The target is a ribosomal protein eL8/eL30/eS12/Gadd45 domain-containing protein from Characiphysae.

Target sequence: MVNENKSLVEALQSADADGRVTVGVYECAKIMTDDPDSVSFCVLAMDEEFECDIALQIHFTLIQAFCFDNDISIVRVNDVQRLAEIVSAKDETEDCHCLLITSPADGSWEDPALEKLHMFCEESRRSNDWLPEITLPAR

Starting nanobody, numbered sequentially along the chain: EVQLVESGGGLVQPGRSLTLSCAASGFSVSRWTMGWYRQAPGKQRELVAAILLGLIVYADSVKGRFTISRDNAKNSIYLQMNSLRPEDTALYYCAARLRHTFDDYWGQGTQVTVSS

This is the structural model for those sequences.
Amino acid sequence: MVNENKSLVEALQSADADGRVTVGVYECAKIMTDDPDSVSFCVLAMDEEFECDIALQIHFTLIQAFCFDNDISIVRVNDVQRLAEIVSAKDETEDCHCLLITSPADGSWEDPALEKLHMFCEESRRSNDWLPEITLPAR
Amino acid sequence: EVQLVESGGGLVQPGRSLTLSCAASGFSVSRWTMGWYRQAPGKQRELVAAILLGLIVYADSVKGRFTISRDNAKNSIYLQMNSLRPEDTALYYCAARLRHTFDDYWGQGTQVTVSS
């Protein structure tokens, strides 16, 4: 029903163009610490490197716990390189394992793609899937 | 050189409390992810608690009983363990991941034994 993979790409591109994407585990954790109410959406890249890297797993556990406790919509993807391409993360390419979308400061306008993603996450949580996967489209 | 030194382990009775300390050198505990892990005989090492900036997580089995904390002035982290149970018996490790490396760093561990 919801085309979540297109919606994710559109939401990320729109937020990136607007300067509302934060890339990197540390950088995301800093915003979550300093301004949790500004966090609208979170993406974790859980690829083959994630499965072999205990430190990355700890970081993802911390981020997930925060998102669950604060009702922040969160998804996982399995393609770090594709994610980095979507957000043009030249300086952050190797650290595209965690991304945040923050809300606009003036706040009432909603990105339609982001709203679809929130609905997808809420439906997934009703089905007891608290970290749903989105497969990013091929180039 | 990165070093992590645990202390504070020992033998305690069930229901009592114990505080573990981990002193770090070679990096600032305020800048990277710090954690406590434990390994009981015959089991895999498991996460107990972790801290990064203002984010904290606990294993379900210790939530409400254990508290991780950080003291930036002493460059140390702590694990306050209350209402200890025999199943908390394990070797407890301090661990860190530093921003400029991709390796985990581990202490030697401190033994906690909860027994009558």

All structures and binding effects described here were computed, not measured.

## Step 1: Arg31→Thr/Arg99→Pro

The starting nanobody served as the first reference. Its Arg31, in CDR1, grazed target Tyr26, while Arg99, in CDR3, formed a salt bridge with target Glu27. For Arg31→Thr/Arg99→Pro, the model expected binding to rise sharply, and this variant became the reference.

Thr31 remained peripheral, while Pro99 packed against target Tyr26 and His59. That packing, perhaps with a stiffer loop, may have outweighed the lost salt bridge, although neither mutation was tried alone.

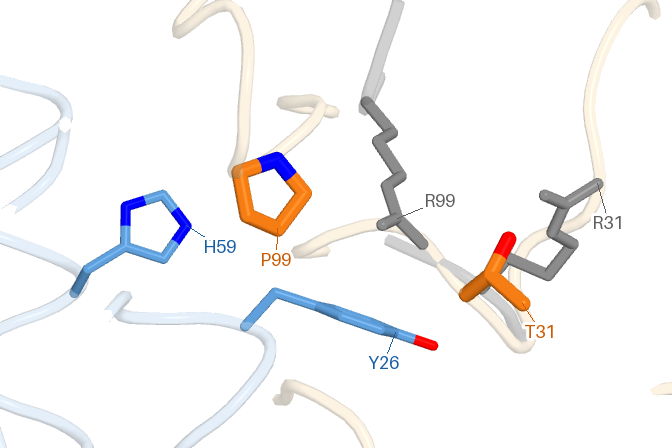
Arg31→Thr/Arg99→Pro near target Tyr26 and His59, with the old binder overlaid on the new pose, old side chains gray, new ones orange and target residues blue. Here and below, any dashes link polar atoms that lie close in one sampled model; only those that persist from model to model count as bonds in the text.

## Step 2: Arg97→Gln

Arg97, in CDR3, rested against target Ala55. The Arg97→Gln variant was predicted to engage the target more strongly than the reference did, and it was carried forward.

Gln97 touched target Ala55 and His59, and binder Phe102 gained contacts with target Val25 and Asp95. An uncharged residue here may have let the loop settle closer.

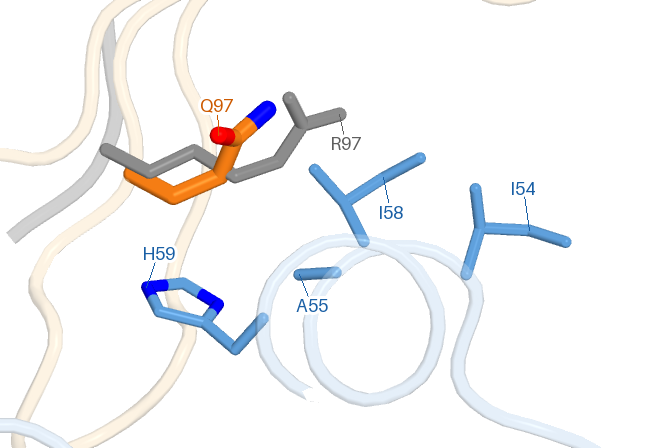
Arg97→Gln beside target Ile54, Ala55, Ile58 and His59.

## Step 3: Leu53→Ser

Leu53, in CDR2, lay along a target helix, touching Tyr26, Ala29, Lys30 and Thr33. Placed in the reference, Leu53→Ser seemed highly unfavorable to predicted binding and was dropped.

Ser53 reached only target Thr33, and binder Val57, His100 and Phe102 also lost contacts. Serine was probably too short and polar to cover this surface.

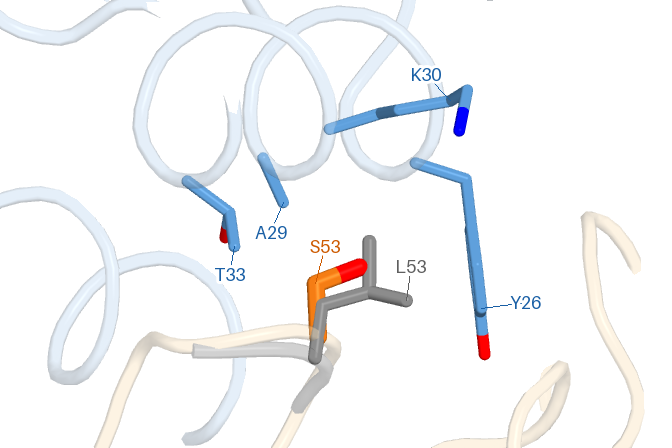
Leu53→Ser with target Tyr26, Ala29, Lys30 and Thr33.

## Step 4: Leu55→Phe/Pro99→Leu

Leu55, in CDR2, occupied a hydrophobic pocket formed by target Ala29, Met32, Leu62, Ile63 and Phe66, while binder Pro99 touched target Tyr26. For Leu55→Phe/Pro99→Leu, the model expected binding to fall steeply, so the reference stood.

No reliable pose emerged, leaving no contacts to explain the loss.

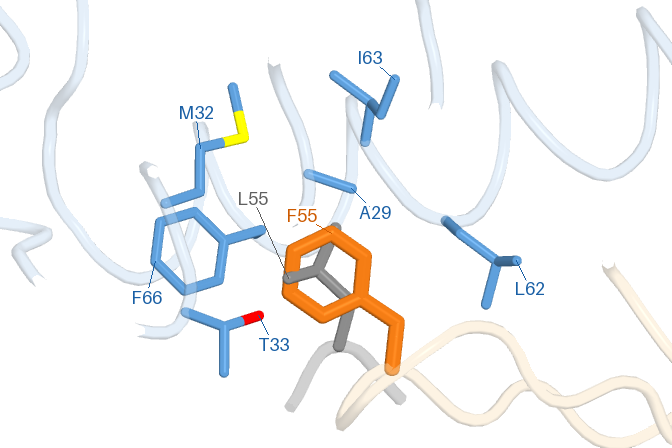
Leu55→Phe among target Ala29, Met32, Leu62, Ile63 and Phe66.

## Step 5: Leu52→Tyr/Gly54→Leu

In CDR2, Leu52 touched target Tyr26 and Ala29, and the Gly54 backbone hydrogen-bonded to target Thr33. The Leu52→Tyr/Gly54→Leu variant was predicted to bind far less strongly than the reference and was set aside.

Tyr52 additionally reached target His59, while Leu54 touched target Thr33 without the hydrogen bond. Binder Leu53, His100 and Phe102 lost contacts too, suggesting that the combined bulk disturbed the fit.

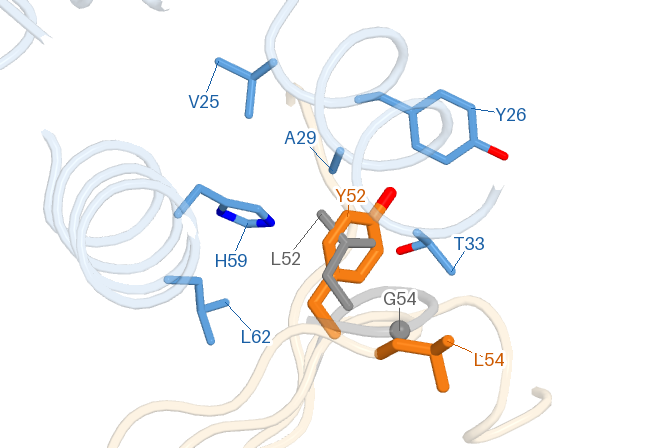
Leu52→Tyr/Gly54→Leu near target Tyr26, Ala29, Thr33 and His59.

## Step 6: Thr33→Tyr

The binder's own Thr33, in CDR1, packed against target His59 and hydrogen-bonded to it. Thr33→Tyr appeared very damaging to modelled binding and was not kept.

The variant could not be placed with confidence. Plausibly, a large ring did not fit where threonine had offered a hydroxyl at short range.

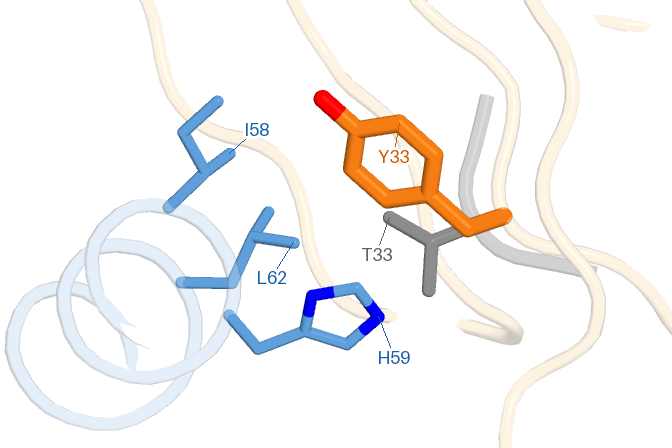
Binder Thr33→Tyr beside target Ile58, His59 and Leu62.

## Step 7: Thr31→Ile/Gly54→Asp

Binder Thr31 only brushed target Tyr26, and Gly54 made its backbone hydrogen bond to target Thr33. For Thr31→Ile/Gly54→Asp, the model expected binding to fall, and the reference stayed.

Ile31 was still marginal, and Asp54 kept the bond while adding packing on target Thr33. These contacts did not account for the decline.

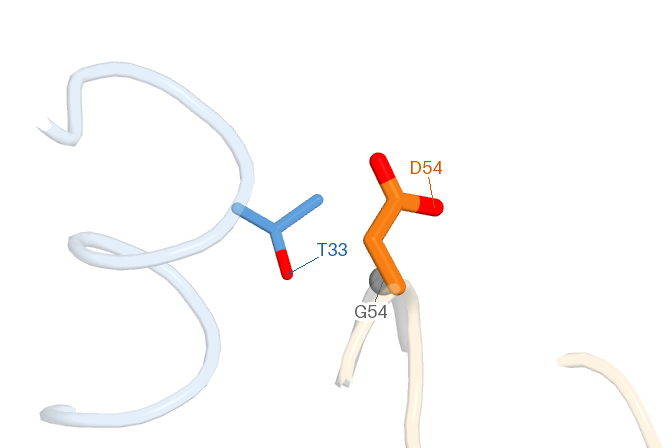
Gly54→Asp next to target Thr33.

## Step 8: Leu55→Phe

Leu55→Phe alone replaced the binder's leucine in the pocket running from target Ala29 and Met32 to Phe66. In the prediction, this variant engaged the target far more weakly than the reference did, and it was discarded.

Phe55 traded target Ile63 for Thr33. Binder Gly54 lost its hydrogen bond and Val57 left target Ala65, as though the ring had pushed CDR2 out of position. This mutation could have sufficed for the loss in step 4.

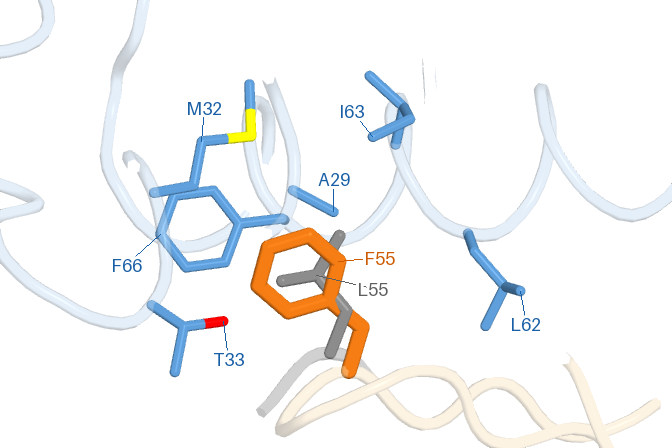
Leu55→Phe with target Ala29, Met32, Thr33, Leu62, Ile63 and Phe66.

## Step 9: Leu55→Met/Phe102→Ile

Binder Leu55 filled its pocket, while Phe102, in CDR3, touched target Val25, Leu56, His59 and Asp95. Leu55→Met/Phe102→Ile seemed strongly unfavorable to computed binding, and neither mutation was retained.

Met55 kept the pocket contacts and added target Thr33, but binder Gly54 and Val57 suffered the same losses as in step 8. Ile102 touched only target Asp53. Either site could have contributed.

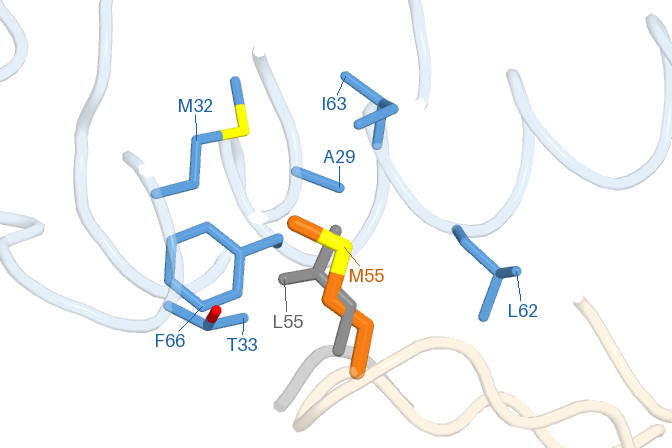
Leu55→Met among target Ala29, Met32, Thr33, Leu62, Ile63 and Phe66.

## Step 10: Leu55→Tyr/Val57→Ile

Close to the pocket-bound Leu55, binder Val57 lay against target Thr61, Leu62 and Ala65. For Leu55→Tyr/Val57→Ile, the model expected a large drop in binding, leaving the reference unchanged.

Tyr55 shifted to target Ala65, Phe66 and Asp69, and Ile57 lost Ala65. Binder Leu52 gained contact with target Leu62 as Ala50 lost it, and the Gly54 hydrogen bond disappeared. The loop had apparently rearranged around the larger residues.

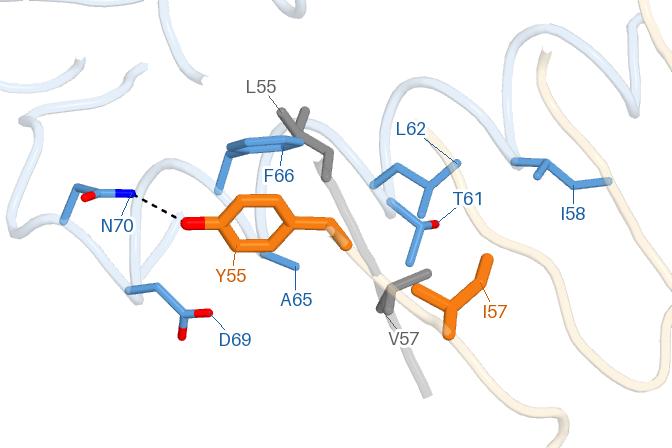
Leu55→Tyr/Val57→Ile near target Thr61, Leu62, Ala65, Phe66 and Asp69.

## Step 11: Leu52→Phe/Gln97→Phe

Binder Leu52 contacted target Tyr26 and Ala29, and Gln97 contacted target Ala55 and His59. The Leu52→Phe/Gln97→Phe variant was predicted to bind about as strongly as the reference, which was retained.

Phe52 added target His59 and Leu62, while Phe97 lay on target Ile54, Ala55 and Ile58. Binder Tyr37, Asp104 and Trp106 also reached that Ile54. The rings seemed tolerated together, but extra contact brought no clear benefit.

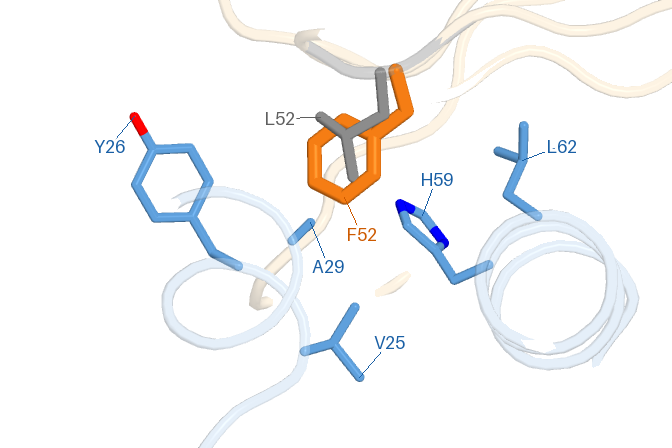
Leu52→Phe beside target Tyr26, Ala29, His59 and Leu62.

## Step 12: Thr33→His/Val57→Leu

Binder Thr33 hydrogen-bonded to target His59, and Val57 touched target Thr61, Leu62 and Ala65. Placed in the reference, Thr33→His/Val57→Leu looked highly unfavorable to predicted binding and was rejected.

The pose was too uncertain to interpret. Both replacements were larger, so crowding against the target helix was one possibility.

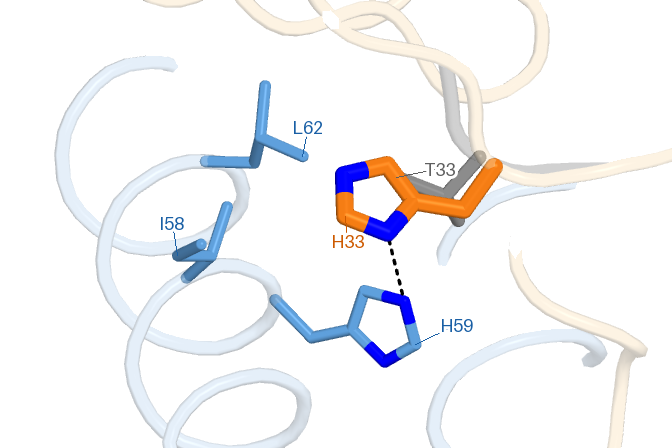
Binder Thr33→His with target Ile58, His59 and Leu62.

## Step 13: Val57→His

Val57→His changed only the CDR2 valine resting on target Thr61, Leu62 and Ala65. The model expected binding to fall, so valine stayed.

His57 kept only target Thr61. Its polar ring probably matched the nonpolar patch at target Leu62 and Ala65 less well than compact valine had.

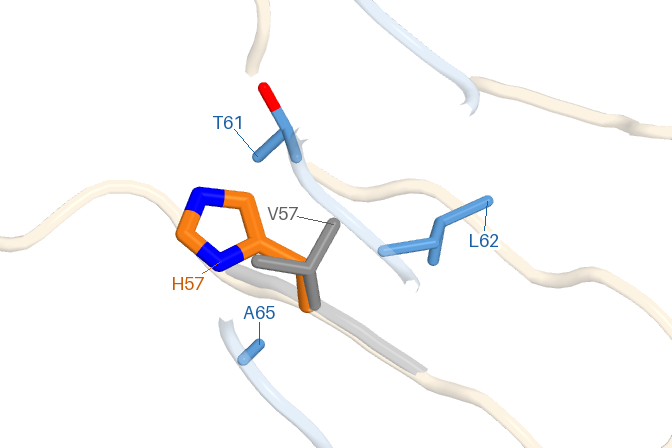
Val57→His against target Thr61, Leu62 and Ala65.

## Step 14: Leu55→Tyr

Binder Leu55 bridged target helices through Ala29, Met32, Leu62, Ile63 and Phe66. The Leu55→Tyr variant was computed to engage the target far less strongly than the reference did, and it went no further.

No dependable pose was found. As with phenylalanine, the ring may have fitted poorly, and burying a hydroxyl could have added to the cost.

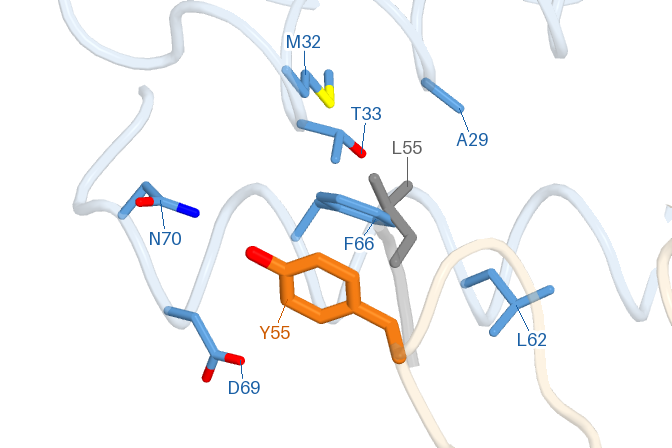
Leu55→Tyr near target Ala29, Met32, Leu62, Phe66 and Asp69.

## Step 15: Ala50→Met

Ala50, at the start of CDR2, touched target Leu62. Ala50→Met seemed unfavorable to modelled binding, and alanine was kept.

Met50 spread across target Ile58, His59 and Leu62, but binder Gln97, His100 and Phe102 lost their respective contacts with target Ala55, Glu27 and Asp95. The longer side chain may have gained local packing by displacing CDR3.

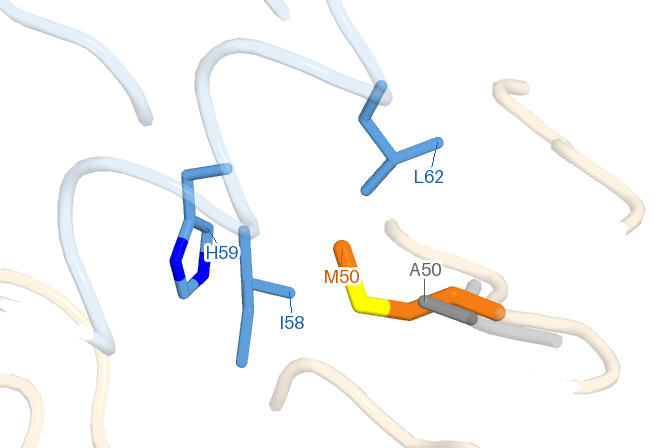
Ala50→Met beside target Ile58, His59 and Leu62.

## Step 16: Leu53→Trp

Binder Leu53 covered target Tyr26, Ala29, Lys30 and Thr33. For Leu53→Trp, the model expected weaker binding, and the reference held its place.

Trp53 hydrogen-bonded to the backbone of target Tyr26 and kept the other packing. However, binder His100 lost its bond to target Glu27, and Phe102 left target Val25 and Asp95. Accommodating tryptophan probably came at the expense of CDR3.

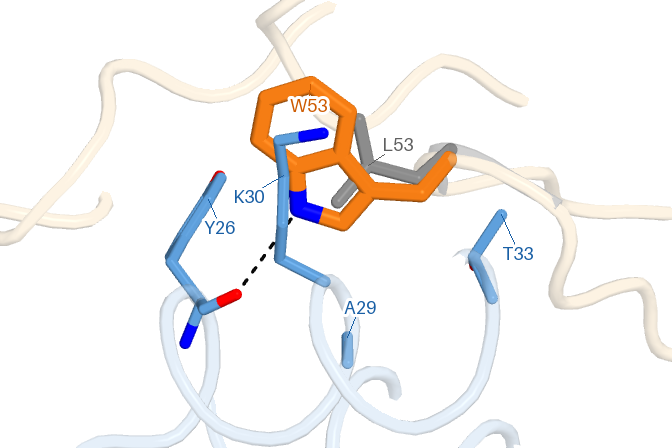
Leu53→Trp along target Tyr26, Ala29, Lys30 and Thr33.

## Step 17: Gly54→Glu/Pro99→Phe

Binder Gly54 bonded through its backbone to target Thr33, and Pro99 leaned on target Tyr26. The Gly54→Glu/Pro99→Phe variant was predicted to bind much more weakly than the reference and was dropped.

Glu54 touched target Thr33 without the bond, Phe99 moved to target Val25 and His59, and binder His100 lost target Tyr26 and Glu27. Glycine and proline both shape backbones, so either loop might have been distorted.

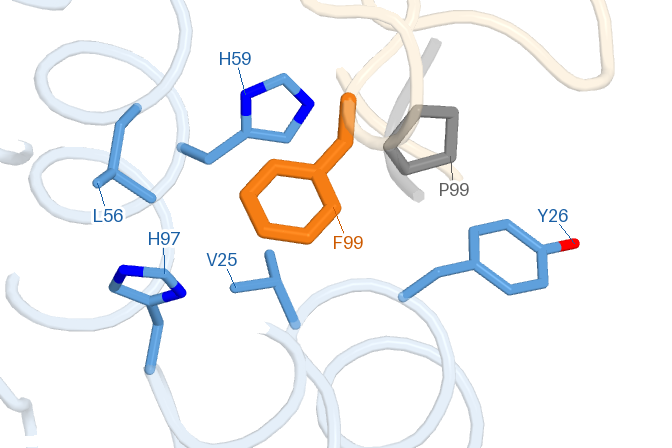
Pro99→Phe near target Val25, Tyr26, Leu56 and His59.

## Step 18: Leu98→Ser/Phe102→Arg

In CDR3, Leu98 skimmed target His59, while Phe102 touched target Val25, Leu56, His59 and Asp95. Leu98→Ser/Phe102→Arg appeared favorable to predicted binding, and the variant became the reference.

Arg102 formed salt bridges with target Glu49, Asp53 and Asp95, hydrogen-bonded to target His97, and packed along target Asp53, Ala55 and Leu56. Ser98 stayed marginal, and binder His100 lost its bond to target Glu27. Matching an acidic patch with a positive charge was a plausible explanation, though the mutations were not tested separately.

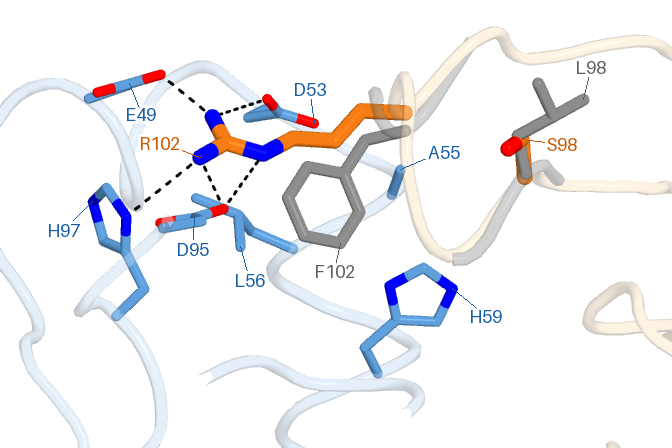
Leu98→Ser/Phe102→Arg with target Glu49, Asp53, His59, Asp95 and His97.

## The resulting design

The best design of the series combined Arg31→Thr/Arg97→Gln/Leu98→Ser/Arg99→Pro/Phe102→Arg. Its interface was modelled confidently, and its predicted binding was far better than that of the start.

Final sequence: EVQLVESGGGLVQPGRSLTLSCAASGFSVSTWTMGWYRQAPGKQRELVAAILLGLIVYADSVKGRFTISRDNAKNSIYLQMNSLRPEDTALYYCAAQSPHTRDDYWGQGTQVTVSS

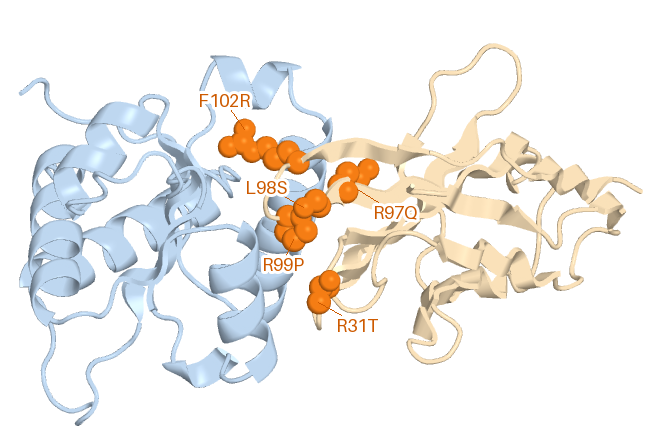
The whole final complex, with the target pale blue, the binder pale orange and side chains that differ from the start as orange spheres.

## What this target wants from a binder

The predictions favored modestly sized nonpolar side chains in CDR2: Leu55 in the pocket between the target helices, Leu53 over target Tyr26, Ala29 and Lys30, and Ala50 and Val57 against target Leu62. Small residues supplied hydrogen bonds, from the binder's Gly54 backbone to target Thr33 and from binder Thr33 to target His59.

In CDR3, they favored glutamine over arginine at 97, proline at 99 against target Tyr26, and arginine at 102 facing the acidic patch. Support for the last two came only from paired mutations.

They argued against aromatic rings at binder positions 33 and 55, serine or tryptophan at 53, histidine at 57 and methionine at 50. Every replacement of Gly54 also fared worse, though always alongside another mutation. Added bulk often made contacts locally while costing others nearby, so the predictions favored side chains that let CDR2 and CDR3 sit on the target together.